# Refining a minibinder against RNA polymerase subunit sigma-70

The target is the bacterial RNA polymerase subunit sigma-70.

Target sequence: MTTLDPPRDLKMKMQALEMEAERTILEQLRAGNYEAFEQIYDRYSPKLTGNLVRLLKDRDLAAECLQEIFVRLWEHRGSIDPEKSIKAYLFRISENMVYDIFRKVARDEKMRAHFISFTTEAYDHIEKALFDQEGRQLLHEAIDKLPPQRKRVYSMCKLEEKSYKEVADLLGISQAAVNDHVTKANAFLKDYFSSHPSLPVLILASLLYNSLS

Starting binder sequence: SRLELQFARAINIIYVLLQEREEGADISEDVIRELLREAVEAAENGDEDALEEVIEKAYEELS

Computed backbone of the complex, before any changes:
Amino acid sequence: MTTLDPPRDLKMKMQALEMEAERTILEQLRAGNYEAFEQIYDRYSPKLTGNLVRLLKDRDLAAECLQEIFVRLWEHRGSIDPEKSIKAYLFRISENMVYDIFRKVARDEKMRAHFISFTTEAYDHIEKALFDQEGRQLLHEAIDKLPPQRKRVYSMCKLEEKSYKEVADLLGISQAAVNDHVTKANAFLKDYFSSHPSLPVLILASLLYNSLS
Amino acid sequence: SRLELQFARAINIIYVLLQEREEGADISEDVIRELLREAVEAAENGDEDALEEVIEKAYEELS
Repeated sequence: MTTLDPPRDLKMKMQALEMEAERTILEQLRAGNYEAFEQIYDRYSPKLTGNLVRLLKDRDLAAECLQEIFVRLWEHRGSIDPEKSIKAYLFRISENMVYDIFRKVARDEKMRAHFISFTTEAYDHIEKALFDQEGRQLLHEAIDKLPPQRKRVYSMCKLEEKSYKEVADLLGISQAAVNDHVTKANAFLKDYFSSHPSLPVLILASLLYNSLS
Repeated sequence: SRLELQFARAINIIYVLLQEREEGADISEDVIRELLREAVEAAENGDEDALEEVIEKAYEELS
């Protein structure tokens, strides 16, 4: 029989105790204690690995990045400030490595497609966690306020996920005209939702991501 | 494409903040929403410096 049904307060108390113990570990790591290094590795490597695999879609490359993160931690251990977040430090190194990889191999279509796919998945998760069905209805209501042709272009591009070329061909207009409609629709929606800050932000992120891809 | 990568970088760290909040970290839902709004606005304006500011703010929240 388990008595562990951790309410939010118990989780917060456990986190505080872990942070205090972590400070001691970081002091030991700064002093060159290898067991302290292993404890930090064991604590953070699962989350770092999960993030790296999601971003890179390549377990071998993710493992190489993970190793480099901890090599850098060990090499710079003397500069560790035990009062600062080691979690943020490790994630920053991780994200910088991934970003550098994608910048250096920008023409590798497979690597780029994986990065875009992860960003879409991350956006979808954020949207589900922060918004509900009512938010989507507000978007549809705002789209309905667009002029008829612009509404049609916008819906085909953003809700039906058709390419600008496909929409241009279907409607018998230029791709430049499709882009103009989408741009003006985005401007309208941004202005329309300016007084509804939490919902329009996620809607705008979806619109902008599709425009950037 | 550099703007795309900077925006995706911002979205990814905001995603990390959301994961941390779901695990019980003391991170406000409203802060996550504001960071996302700022990232979208910065990317729409082509403002890479503003995107970097969003990224830095997100890491401060992770701390």

Nothing here is measured in a lab: every structure and every effect on binding is a computed prediction.

## Trial 1: Y59K

Tyr59, in the binder's third helix, rests against target Phe91 and Arg92. Adding Y59K should make binding much weaker. The variant cannot be placed on the target with confidence, so its contacts are unknown. Plausibly, lysine removes a ring that suits Phe91 while bringing positive charge near Arg92. The starting design stays.

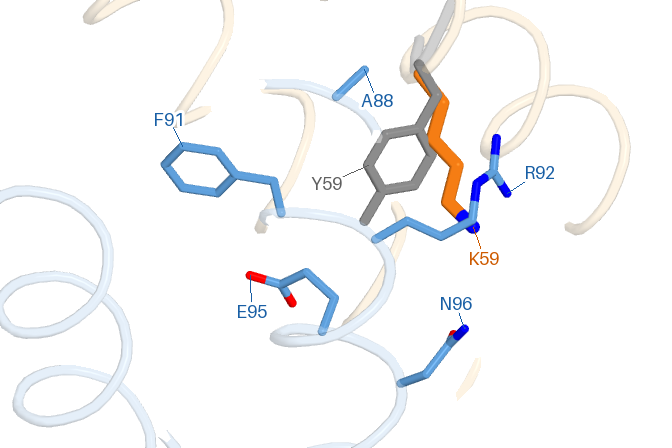
Y59K overlaid on the earlier pose near target Phe91 and Arg92, with the old side chain gray, the new one orange and target residues blue. Each close-up shows one of several predicted models, with close polar atoms joined by dashes; only those that persist from model to model count as bonds in the text.

## Trial 2: R9M

Arg9, in the binder's first helix, hydrogen-bonds to target Asn96 and lies against Tyr99. Under R9M, predicted affinity rises. Met9 contacts target Glu95 and Tyr99, and binder Asn12 gains a hydrogen bond to target Arg54. A long, uncharged side chain may fit this surface better. R9M is carried forward.

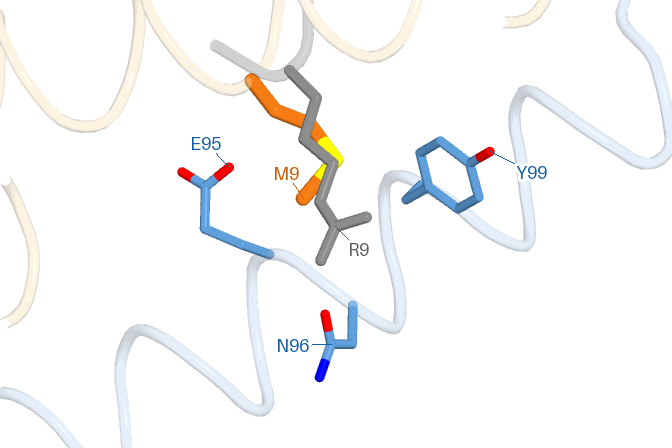
R9M beside target Glu95, Asn96 and Tyr99.

## Trial 3: Y15D

Binder Tyr15, in helix 1, touches target Arg54, Ala122, His125 and Ile126. Modeling suggests that the binder loses affinity with Y15D. Aspartate forms a salt bridge with Arg54 and a hydrogen bond to His125, but these may not repay the cost of holding a charge against nonpolar Ala122 and Ile126. Tyr15 stays.

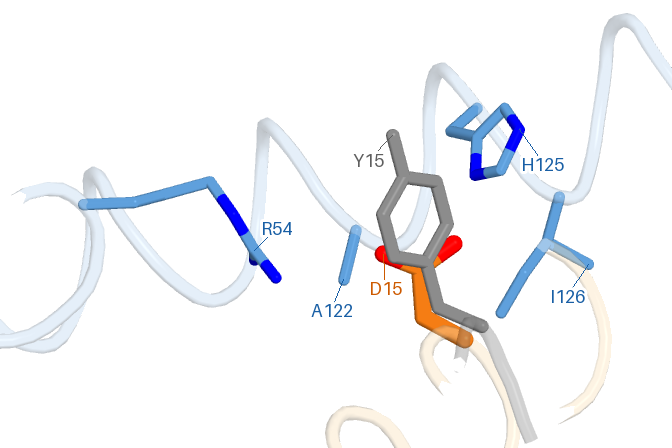
Y15D among target Arg54, Ala122, His125 and Ile126.

## Trial 4: E29F/Y59H

Binder Glu29, in helix 2, meets target Leu130 and Gln133, while binder Tyr59 meets target Phe91 and Arg92. Adding E29F/Y59H should leave binding about the same. Phe29 adds contact with target Ala129, and His59 loses Phe91 but hydrogen-bonds to target Glu95. The mutations could each be neutral or could cancel out, and neither is kept.

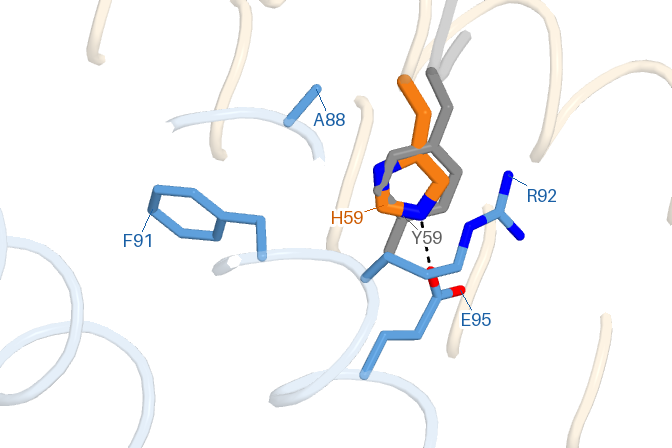
Y59H near target Phe91, Arg92 and Glu95.

## Trial 5: F7S/I14M

In binder helix 1, Phe7 touches target Thr119 and Ile14 touches target Ile126. Under F7S/I14M, predicted affinity falls. Neither new side chain holds a consistent contact with the target. Lost nonpolar packing is the likely cost, though it cannot be assigned to one position. Both mutations are dropped.

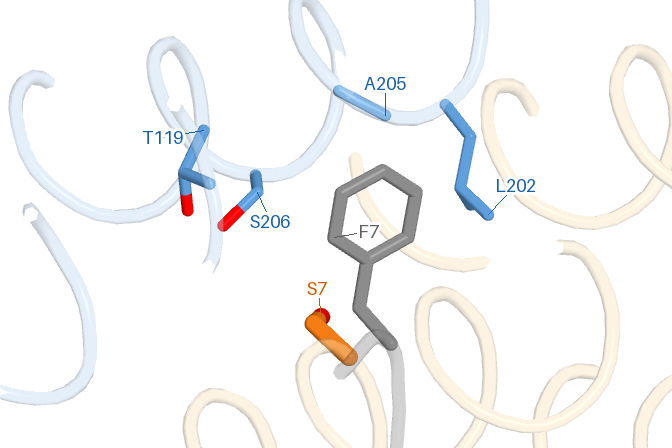
F7S with target Thr119, Leu202, Ala205 and Ser206.

## Trial 6: F7R/R33E

Binder Phe7 contacts target Thr119, and binder Arg33, in helix 2, lies on target Leu130 and forms a salt bridge with Glu134. Modeling suggests a large loss of affinity with F7R/R33E. Arg7 reaches target Leu208, Ser211 and Leu212, while Glu33 touches target Val201 and lacks the salt bridge. Both charges now have nonpolar neighbors, which may explain the loss. The pair is set aside.

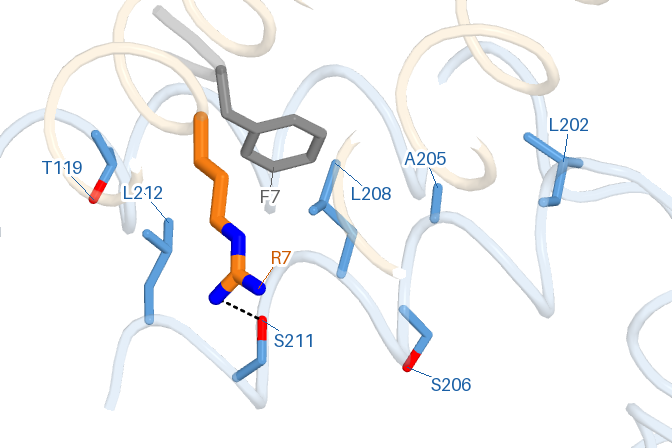
F7R with target Thr119, Leu208, Ser211 and Leu212.

## Trial 7: V16L

Binder Val16, in helix 1, sits against target Phe91. Adding V16L should make binding weaker. Leu16 still touches Phe91, while binder Leu62 loses contact with target Lys87. The larger side chain may nudge its neighbors, but the contacts offer no clear explanation. Val16 stays.

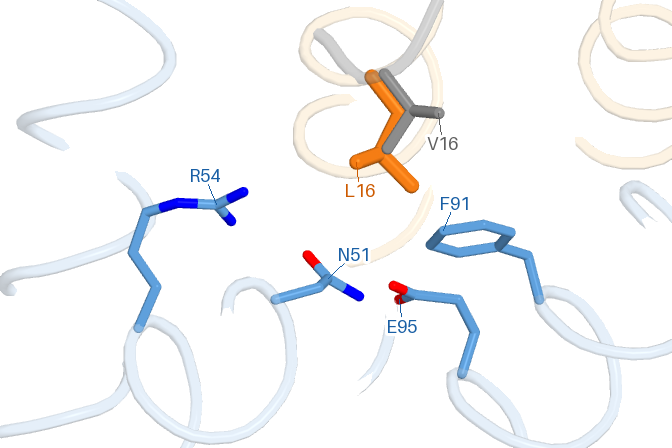
V16L near target Asn51, Arg54, Phe91 and Glu95.

## Trial 8: L5A/Y15I

Binder Leu5, in helix 1, nestles among target Tyr99, Phe102, Arg103 and Phe115, and binder Tyr15 spans target Arg54, Ala122, His125 and Ile126. Under L5A/Y15I, predicted affinity drops sharply. No reliable bound arrangement emerges. Shrinking two well-surrounded side chains probably removes too much packing, although either mutation could dominate. Neither is kept.

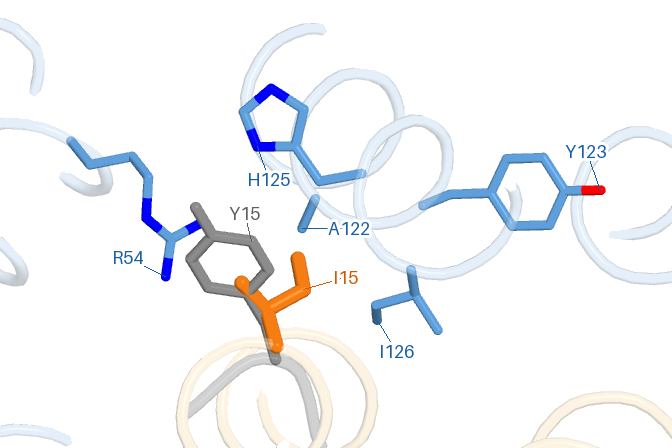
Y15I overlaid on the earlier pose near target Arg54, Ala122, His125 and Ile126.

## Trial 9: L3G/M9V/L62M

Binder Leu3 has no regular target partner, Met9 touches target Glu95 and Tyr99, and Leu62, in binder helix 3, touches target Lys87, Ala88 and Phe91. Modeling suggests that L3G/M9V/L62M costs a great deal of affinity. Val9 retains only Tyr99, and Met62 only Phe91. Glycine and valine also favor helices less than the residues they replace, so any of the three could contribute. All are dropped.

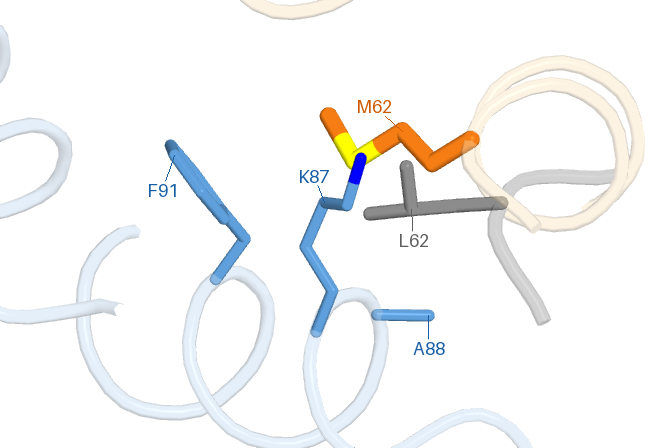
L62M beside target Lys87, Ala88 and Phe91.

## Trial 10: Y15Q

Binder Tyr15 again starts against target Arg54, Ala122, His125 and Ile126. Adding Y15Q should make little difference to binding. Gln15 keeps Ala122 and Ile126 and hydrogen-bonds to His125. Compared with the aspartate result, this suggests that the ring is dispensable if its replacement is neutral and long enough. The best design so far keeps Tyr15.

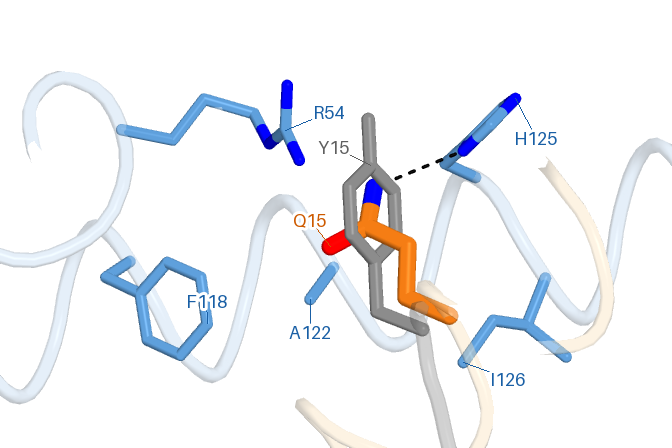
Y15Q among target Arg54, Ala122, His125 and Ile126.

## Trial 11: L62V

Binder Leu62 rests on target Lys87, Ala88 and Phe91. Under L62V alone, computed affinity falls steeply. Val62 touches Phe91 and makes a backbone hydrogen bond to Lys87, but the binder shifts: its Leu5 loses target Phe115, and its Asn12 trades hydrogen bonds with target Arg54 and Glu95 for one with Thr119. Short, beta-branched valine seems to seat this helix end poorly, with distant consequences. Leu62 stays.

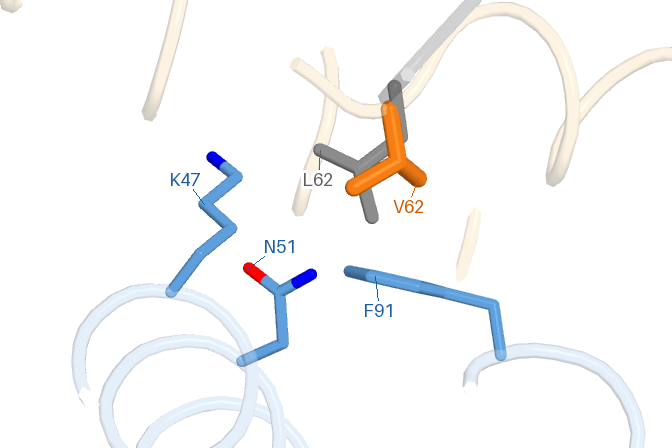
L62V near target Lys47, Asn51 and Phe91, with the old binder overlaid on the new pose.

## Trial 12: R2M/L62V

Binder Arg2, early in helix 1, only grazes target Tyr99, while binder Leu62 contacts target Lys87, Ala88 and Phe91. Modeling suggests a severe loss of affinity with R2M/L62V. The binder's placement is too uncertain to read contacts from. Given the previous trial, L62V could account for the loss, and R2M evidently does not rescue it. Both are discarded.

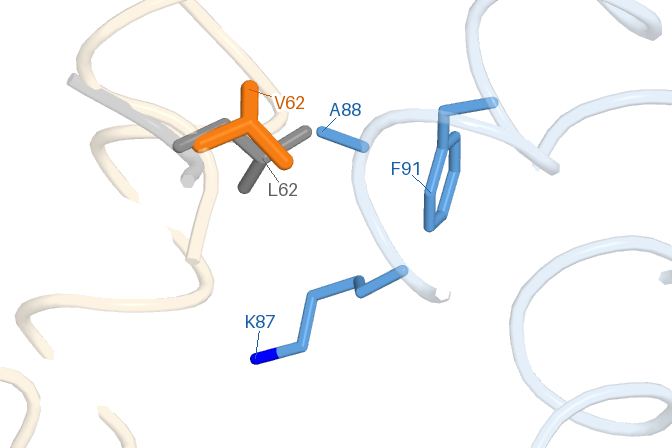
L62V overlaid on the earlier pose beside target Lys87, Ala88 and Phe91.

## Trial 13: L62F/S63M

Binder Leu62 lies on target Lys87, Ala88 and Phe91, and the binder's terminal Ser63 brushes target Ser85 and Ala88. Adding L62F/S63M should weaken binding. Phe62 contacts target Asn51 and Phe91, while Met63 takes over leucine's former partners. The patch remains covered, so the contacts do not readily explain the loss. Neither mutation is kept.

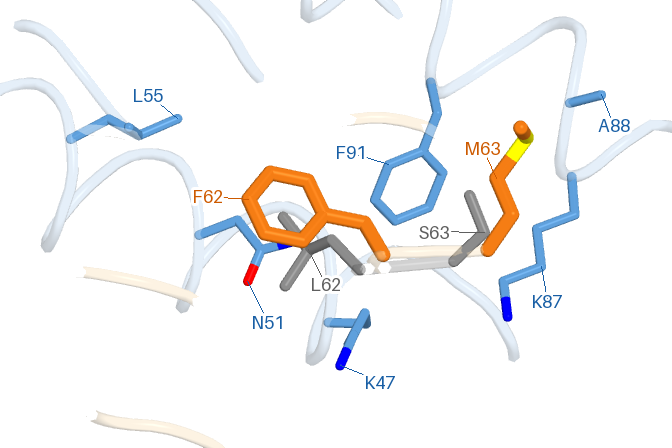
L62F/S63M near target Asn51, Lys87, Ala88 and Phe91, with the old binder overlaid on the new pose.

## Trial 14: N12M/A43G

Binder Asn12, in helix 1, hydrogen-bonds to target Arg54 and Glu95 and touches Leu55 and Phe118. Ala43, in binder helix 2, makes no lasting target contact. Under N12M/A43G, predicted affinity increases.

The binder settles into a shifted position, with Met12 against target Phe102, Thr119 and Ala122 and Gly43 just reaching target Leu208. Binder Val16 moves from target Phe91 to Arg54 and Leu55, and binder Glu20 swaps a salt bridge with target Lys87 for one with Arg54. Nonpolar packing by methionine is a plausible cause, but its effect is not separated from glycine's. Both join R9M in the best design so far.

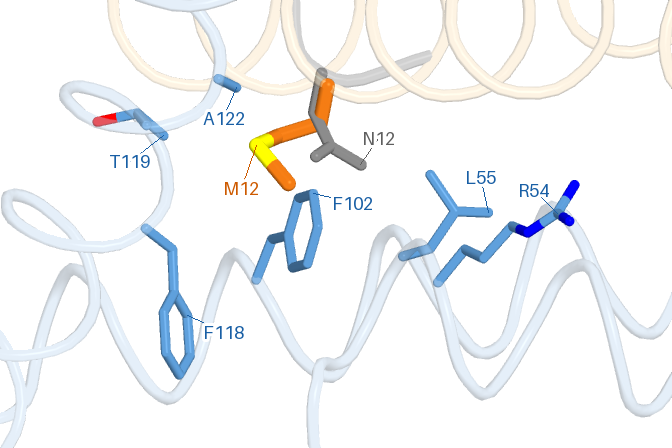
N12M near target Arg54, Phe102, Thr119 and Ala122, with the old binder overlaid on the new pose.

## Trial 15: F7Q/A8W/L62Y

In the shifted binder, Phe7 touches target Leu208, Tyr209 and Leu212, and Ala8 touches target Phe115. Binder Leu62 meets target Asn51 and makes a backbone hydrogen bond to Lys47. Modeling suggests that F7Q/A8W/L62Y greatly reduces affinity.

Gln7 keeps only Leu208, whereas Trp8 adds target Val105, Thr119 and Leu212, and Tyr62 adds target Phe91. Extra contacts need not mean a better fit: the large rings may crowd the interface, or the loss of Phe7 may dominate. All three are dropped.

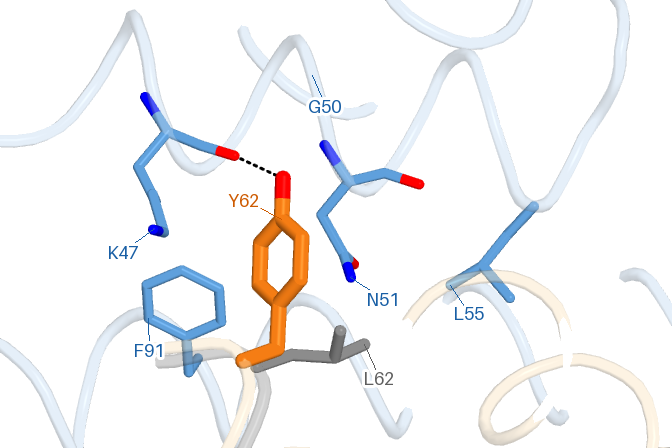
L62Y beside target Lys47, Asn51 and Phe91.

## Trial 16: R2E/L36F/E56R

Binder Arg2 hydrogen-bonds to target Tyr99, and Leu36, in binder helix 2, touches target Val201. Glu56, in binder helix 3, forms a salt bridge with target Arg92 but lies near the like-charged Glu95. Adding R2E/L36F/E56R should make binding tighter.

Glu2 keeps the hydrogen bond and gains a salt bridge with target Arg103. Phe36 lies against target Tyr123, Ile126 and Phe131, a natural setting for an aromatic ring. Arg56 sits near Arg92, where repulsion is expected, so the other two mutations seem likelier sources of the gain. All three are carried forward.

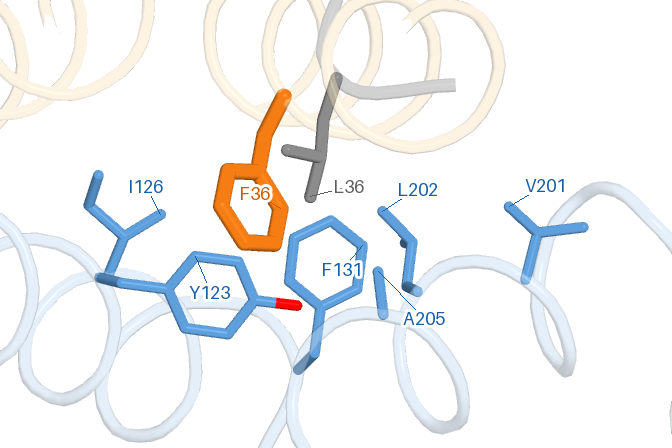
L36F among target Tyr123, Ile126, Phe131 and Val201.

## Trial 17: R37E/R56E

Binder Arg37, in helix 2, has no persistent target contact, and binder Arg56 is close to target Arg92. Under R37E/R56E, predicted affinity hardly moves. Glu37 also finds no partner, and Glu56 only skims target Glu95. Unless the effects cancel, charge at these positions matters little in this pose. The best design so far is unchanged.

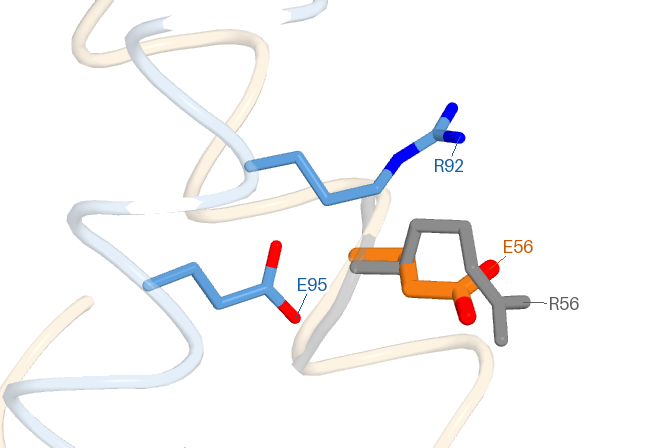
R56E near target Arg92 and Glu95.

## Trial 18: L18K/E29G

Binder Leu18, in helix 1, covers target His125, Ile126 and Ala129, and binder Glu29 touches target Leu130. Modeling suggests that the binder loses affinity with L18K/E29G. Lys18 no longer contacts His125, Gly29 loses Leu130, and binder Glu22 gives up its hydrogen bond to His125. A charge on a nonpolar patch, a helix loosened by glycine, or both could be responsible. Neither mutation is kept.

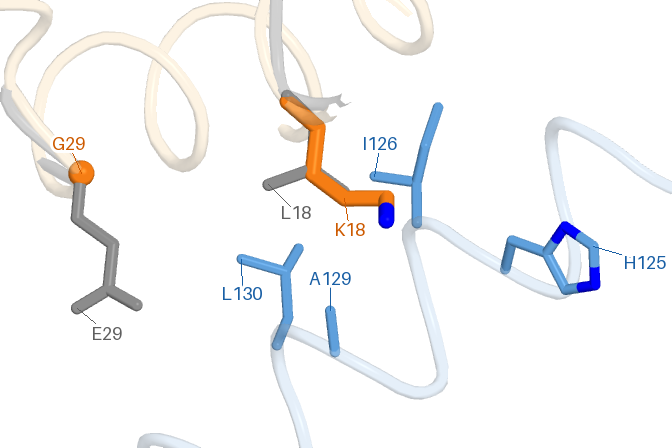
L18K/E29G beside target His125, Ile126, Ala129 and Leu130.

## What this target wants from a binder

The best design overall comes from trial 16. It carries R2E/R9M/N12M/L36F/A43G/E56R and is predicted to bind far better than the start, with a confidently modeled interface.

Final binder sequence: SELELQFAMAIMIIYVLLQEREEGADISEDVIRELFREAVEAGENGDEDALEEVIRKAYEELS

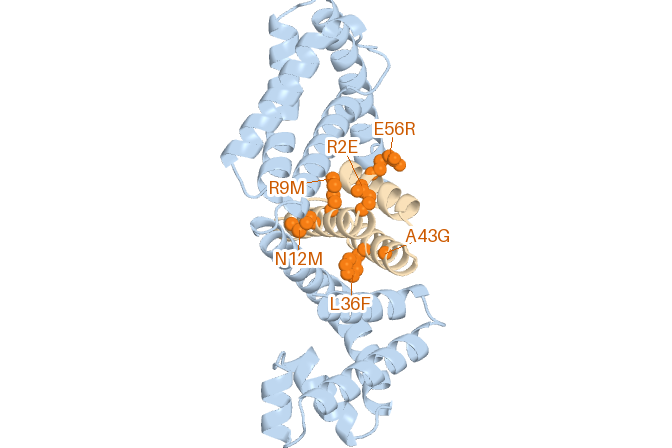
The final complex, with the target pale blue, the binder pale orange and side chains that differ from the start as orange spheres.

The predictions favor a largely nonpolar face along binder helix 1. Leu5, Ala8, Met9 and Met12 cover the target's aromatic Tyr99, Phe102 and Phe115, while binder Phe7, Ile11, Ile14 and Leu18 follow the target helix from Thr119 to Ala129. Binder position 15 accepts tyrosine or glutamine, and position 16 prefers valine to leucine, although both comparisons predate the shift in pose.

From binder helix 2, an aromatic Phe36 appears to suit target Tyr123 and Phe131. In helix 3, the predictions favor a ring at binder position 59, near target Phe91, and leucine at 62. Acidic side chains complement the target's basic ones, with binder Glu2 facing target Arg103, Glu20 facing target Lys47 and Arg54, and Glu23 also facing Arg54. Charge at binder positions 37 and 56 seems to matter little.

The mutations the predictions most clearly disfavor are Y59K and L62V, followed by Y15D and V16L. The combined trials also caution, with less certainty about individual positions, against shrinking the binder's nonpolar contact residues or replacing them with charged ones.